# Side-chain swaps in an antibody Fv against a bacterial PilZ domain-containing protein

The target is a bacterial PilZ domain-containing protein: MTTDDIDRRKKLRVDFKTTIFLKTDLSEIHIEGNSKDLSLKGMFIHTREETAIGTKCRIEVNLTGMTEPLSLHMQGKIVRKDLNGIAVEFDSMDLDSYTHLKNLVRYNTADPDDVQ

The starting Fv, numbered sequentially along each chain: VH: QVQLQQSDAELVKPGASVKISCKASGYTFTDYAMHWAKQKPEQGLEWIGYIFPKIGFTKYNEKFKGKATLTADKSSSTAYMQLNSLTSEDSAVYFCKRVFPGHWGQGTTLTVSS VL: DIQMTQSPASLSVSVGETVTITCRASENVDNFLAWYQQKQGKSPQLLVYAASKLADGVPSRFSGSGSGTQYSLKINSLQSEDFGSYYCQHDLFSSQTFGGGTRLEIK

All structures here are computed models, and every binding outcome is a prediction drawn from them, not a measurement.

## VL L92F

With VL L92F, the design is predicted to bind far worse than the starting Fv, our first reference. VL Leu92 rests against the target's Arg58, whereas the phenylalanine version has no reliable placement on the target. The rigid ring may be too bulky here.

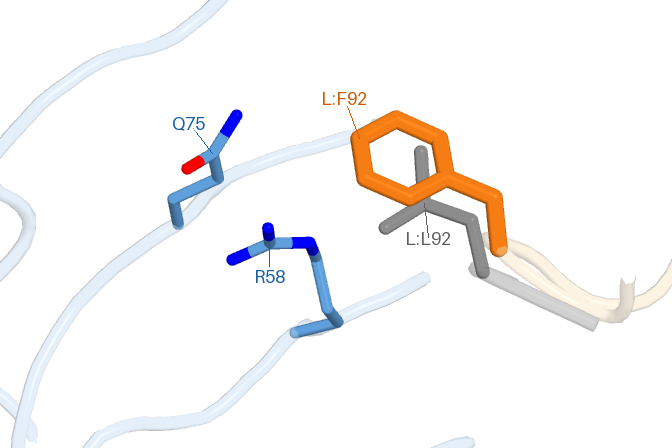
VL L92F, with the old side chain in gray, the new one in orange, and target residues Arg58 and Gln75 in blue. Throughout, dashed lines are the polar contacts of just the one model drawn; the text follows the consensus of the predictions, so the two can differ.

## VL F93V

VL F93V is also predicted to bind much worse. VL Phe93, in CDR-L3, lies across the target's Arg58, Ile59, Glu60 and His73. A short, branched valine probably cannot cover that stretch of strand surface, and the modeled complex becomes uncertain.

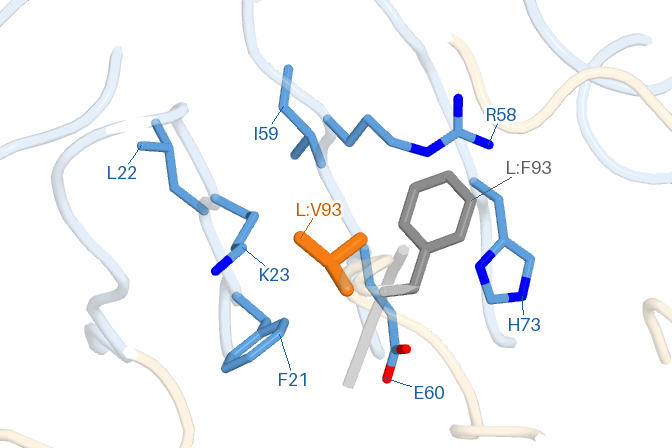
VL F93V beside target Arg58, Ile59, Glu60 and His73.

## VH F57L

The swap VH F57L gives a design predicted to bind far worse. In the reference, VH Phe57 of CDR-H2 meets the target's Thr19, Asn62 and Thr64. Leucine yields no dependable pose, suggesting that a hydrophobic side chain is no substitute for the flat ring.

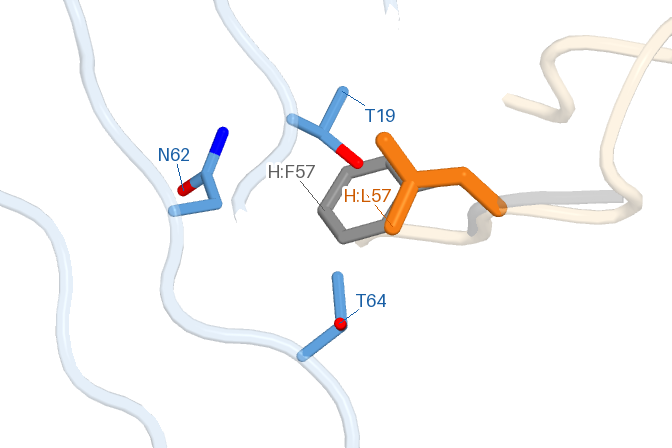
VH F57L overlaid on the reference pose, near target Thr19, Asn62 and Thr64.

## VH Y50F

VH Y50F is predicted to bind worse. VH Tyr50 only grazes the target's His30, Glu60 and Asn62, yet removing its hydroxyl leaves the docking in doubt. Such faint contacts do not explain the loss.

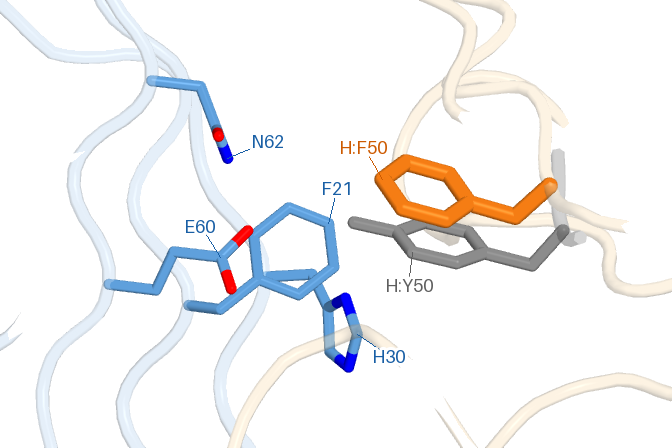
VH Y50F among target Phe21, His30, Glu60 and Asn62.

## VL S94T

Carrying VL S94T, the Fv is predicted to bind worse, so the start remains the reference. VL Ser94 touches the target's Phe21 and hydrogen-bonds to its Glu60 through both backbone and side chain. Threonine keeps a hydroxyl but gives no settled complex, perhaps because its extra methyl crowds the site.

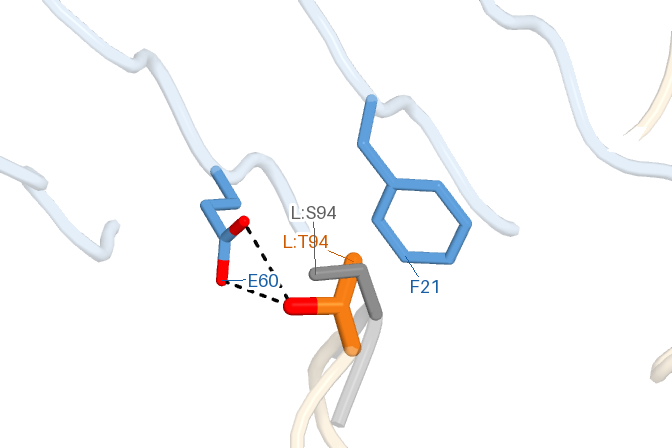
VL S94T next to target Phe21 and Glu60.

## VH F100P

VH F100P is predicted to bind better and becomes the reference. VH Phe100, in CDR-H3, contacts the target's Lys23, Leu26, Ser27 and Glu28, while proline keeps only the last of these. Contacts alone do not account for the gain. The large ring may sit awkwardly against this target loop, or proline may favor a useful CDR shape.

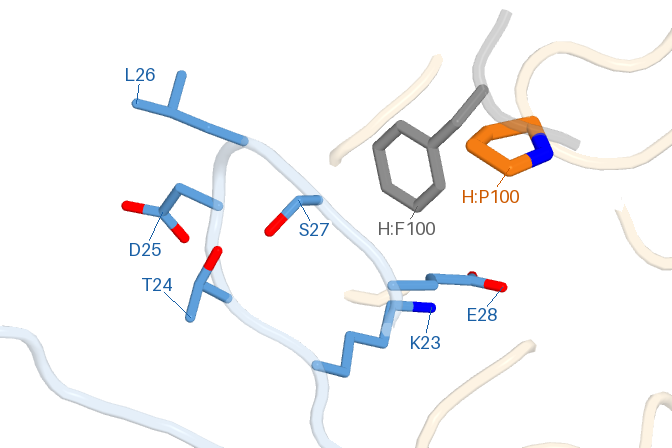
VH F100P along the target segment from Lys23 to Glu28.

## VL F93K + VL Q96Y

Together, VL F93K + VL Q96Y are predicted to bind far worse than the new reference, and no convincing pose emerges. Lysine replaces the VL Phe93 ring with a positive charge that the target's Arg58 could repel. VL Gln96 has no lasting target contact, but a tyrosine there may share the blame.

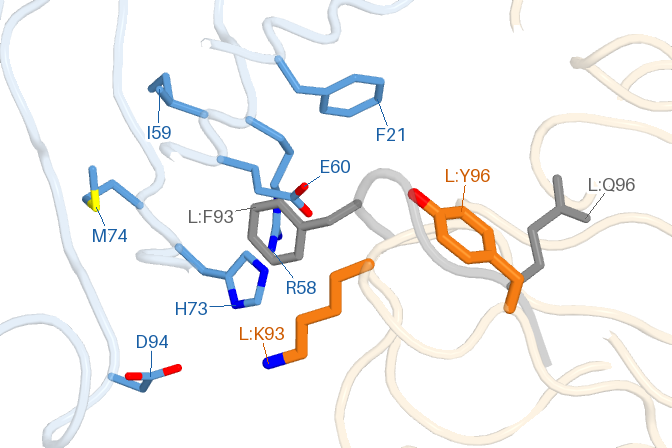
VL F93K + VL Q96Y overlaid on the reference pose, with target Phe21, Arg58, Glu60 and His73.

## VH F52L + VH P100I

The design with VH F52L + VH P100I is predicted to bind better, and both swaps carry forward. VH Leu52 keeps the old ring's contact with target His30 and adds target Phe21. VH Ile100 lies against the target's Lys23 and Leu26, where proline met its Glu28.

Nearby, VH Tyr32 gains a hydrogen bond to the backbone of target Leu26 and a contact with target Glu28. There are apparent costs too: VL Asp30 loses its salt bridge to target Arg58, VH Tyr50 leaves target His30, and VH Asp31 nears the like-charged target Glu49. The aliphatic side chains may let the Fv seat more comfortably, though neither swap can be credited alone.

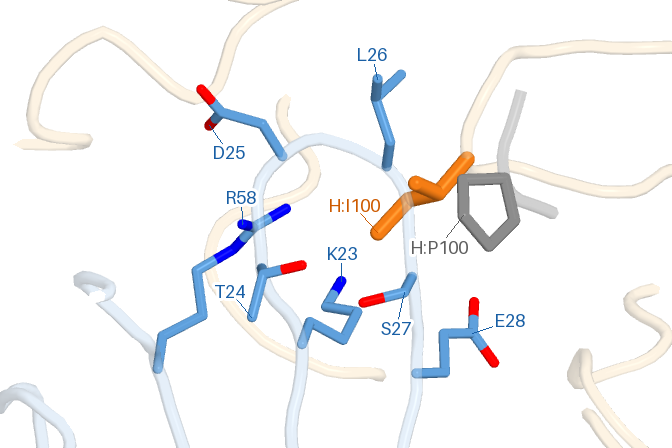
VH P100I near target Lys23, Leu26 and Glu28, with the old binder overlaid on the new pose.

## VL F32W

With VL F32W, the Fv is predicted to bind better and takes over as the reference. Before the swap, VL Phe32 of CDR-L1 touches only the target's Arg58. Tryptophan keeps that contact, reaches target Thr24 and Asp25, and hydrogen-bonds to target Gln75. The indole likely helps by offering both a broader face and an NH donor.

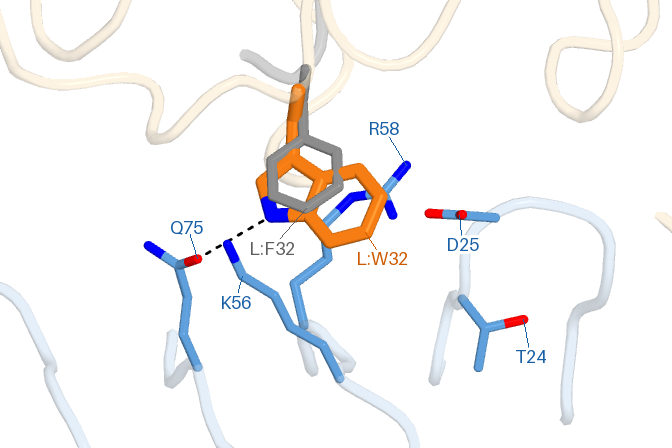
VL F32W with target Thr24, Asp25, Arg58 and Gln75.

## VL D30S

VL D30S is predicted to bind about as well as the reference and is not kept. VL Asp30 leans on the target's Gln75, and serine hydrogen-bonds to the same residue. The negative charge seems dispensable in this arrangement.

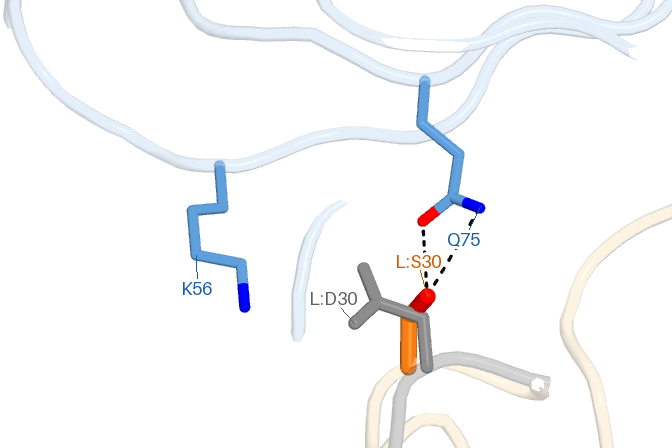
VL D30S near target Lys56 and Gln75.

## VH F57L in the current reference

Applied to the current reference, VH F57L is again predicted to bind much worse. VH Phe57 still covers the target's Thr19, Asn62 and Thr64, and the leucine version again cannot be placed reliably. Gains elsewhere apparently do not relieve the need for this ring.

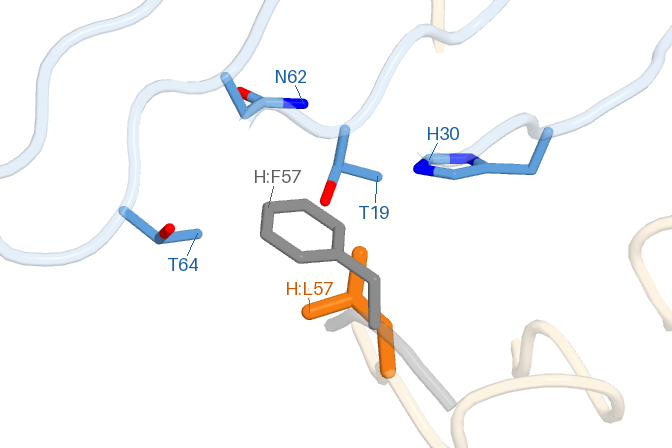
VH F57L facing target Thr19, His30, Asn62 and Thr64.

## VH K59H

The VH K59H design is predicted to bind far worse. VH Lys59 forms a salt bridge with the target's Glu60 and a hydrogen bond with its Ser71. Histidine, shorter and mostly neutral, holds no stable contact, and VH Tyr32 also loses its bond to target Leu26. New contacts elsewhere, including VH Ile55 with target Thr19, seem unable to make up for the missing charge pair.

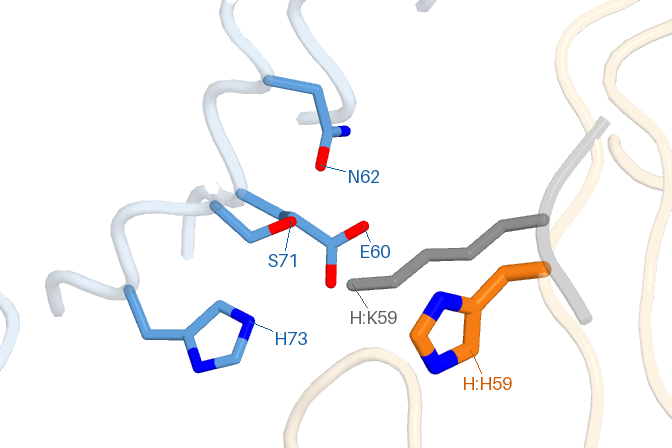
VH K59H beside target Glu60, Asn62, Ser71 and His73.

## VH Y50W

VH Y50W is predicted to bind much worse. In this reference, VH Tyr50 sits against the target's Phe21 and hydrogen-bonds to its Glu60, while tryptophan merely brushes target Glu60 and Asn62. VH Tyr32 and VH Ala33 lose hydrogen bonds as well, and VH Leu52 parts from target Phe21. Despite some new contacts, the larger ring appears to unsettle its neighbors.

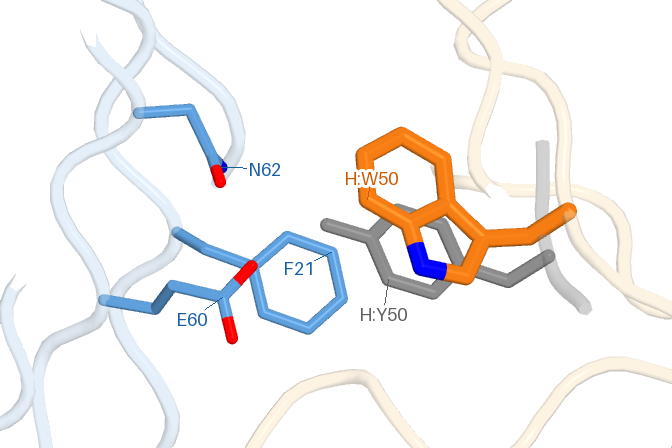
VH Y50W with target Phe21, Glu60 and Asn62.

## VH Y32E + VL D30L

Combining VH Y32E + VL D30L gives a design predicted to bind far worse, with no trustworthy pose. VH Tyr32 bonds to the backbone of target Leu26 and rests on target Glu28, which a glutamate could repel. Leucine may also disturb the contact between VL Asp30 and target Gln75, and the two effects cannot be separated.

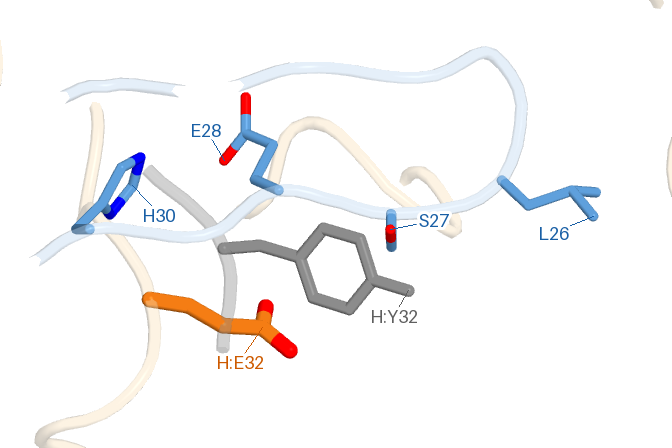
VH Y32E near target Leu26, Ser27, Glu28 and His30.

## VL F93H

With VL F93H, the design is predicted to bind much worse. VL Phe93 now spans the target's Arg58, Ile59, His73, Met74 and Gln75, with a backbone hydrogen bond to its Lys23. Histidine leaves the complex ill-defined, suggesting that a smaller, more polar ring is not enough.

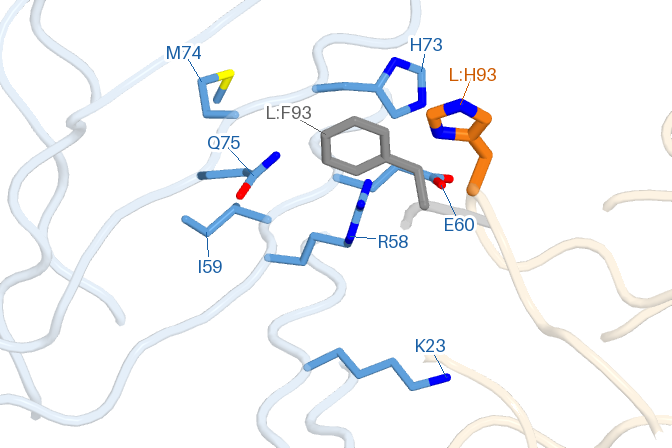
VL F93H among target Lys23, Arg58, Ile59, His73, Met74 and Gln75.

## VL W32T + VL L92D

The pair VL W32T + VL L92D is predicted to bind far worse and finds no clear docking position. Threonine is probably too small to reproduce the reach of VL Trp32 across target Thr24, Asp25 and Arg58. Aspartate adds a charge where VL Leu92 touches target Gln75 and makes a backbone hydrogen bond to target Arg58. Either swap, or both, could be responsible.

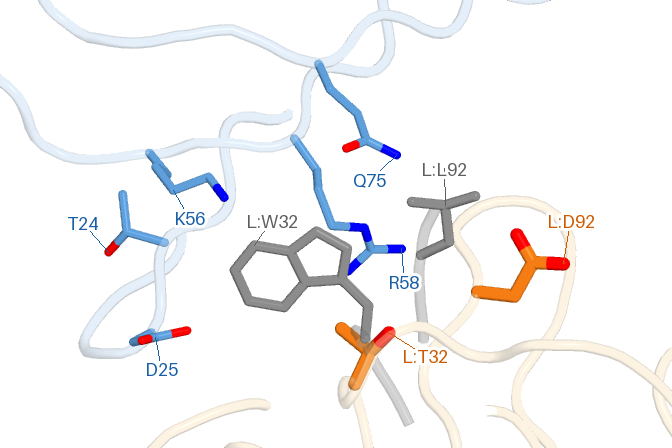
VL W32T + VL L92D with target Thr24, Asp25, Arg58 and Gln75.

## VH F57S

VH F57S is predicted to bind much worse, and the reference stands. Serine removes the ring that covers the target's Thr19, Asn62 and Thr64, and no firm pose remains. Although these residues are polar, they seem to prefer a broad face to a small hydroxyl.

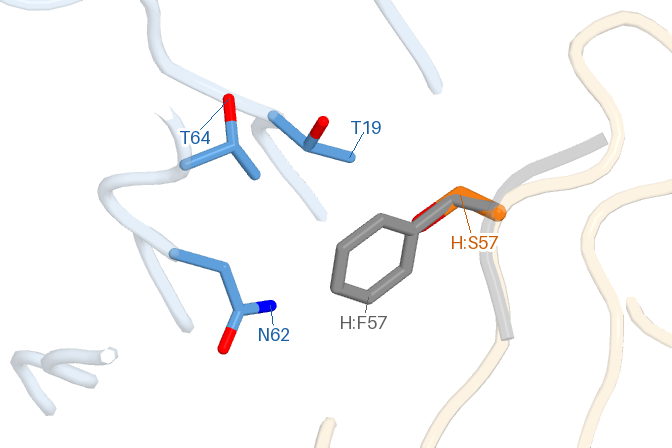
VH F57S overlaid on the reference pose, beside target Thr19, Asn62 and Thr64.

## The resulting design

The best design carries VH F52L + VH F100I + VL F32W and is predicted to bind far better than the start, with a confidently modeled interface.

Its sequence: VH: QVQLQQSDAELVKPGASVKISCKASGYTFTDYAMHWAKQKPEQGLEWIGYILPKIGFTKYNEKFKGKATLTADKSSSTAYMQLNSLTSEDSAVYFCKRVIPGHWGQGTTLTVSS VL: DIQMTQSPASLSVSVGETVTITCRASENVDNWLAWYQQKQGKSPQLLVYAASKLADGVPSRFSGSGSGTQYSLKINSLQSEDFGSYYCQHDLFSSQTFGGGTRLEIK

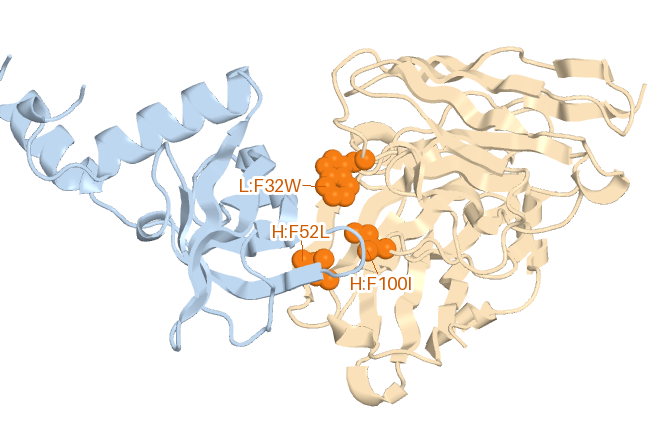
The whole final complex, with the target in pale blue, the binder in pale orange, and side chains that differ from the start as orange spheres.

## What this target wants from a binder

The predictions favor broad aromatic faces at three sites: VH Phe57 over the target's Thr19, Asn62 and Thr64, VL Phe93 across the strands bearing target Arg58 and His73, and VL Trp32 by target Asp25 and Gln75. At VH 52 and VH 100, they instead favor aliphatic side chains, with leucine and isoleucine tested as a pair.

The target's Glu60 anchors the modeled polar network, which calls for a long, positive lysine at VH 59 and hydroxyls from VH Tyr50 and VL Ser94. Salt bridges also join VL Asp91 to target Arg58, VL Lys53 to target Asp25 and VH Lys54 to target Glu49, although no swap tests them. VL 30 accepts either aspartate or serine.

The predictions argue against shrinking the rings at VH 57 and VL 93, losing the charge at VH 59, or adding bulk at VH 50, VL 92 and VL 94. Around target Glu60, even one missing hydroxyl or one extra methyl is predicted to weaken binding.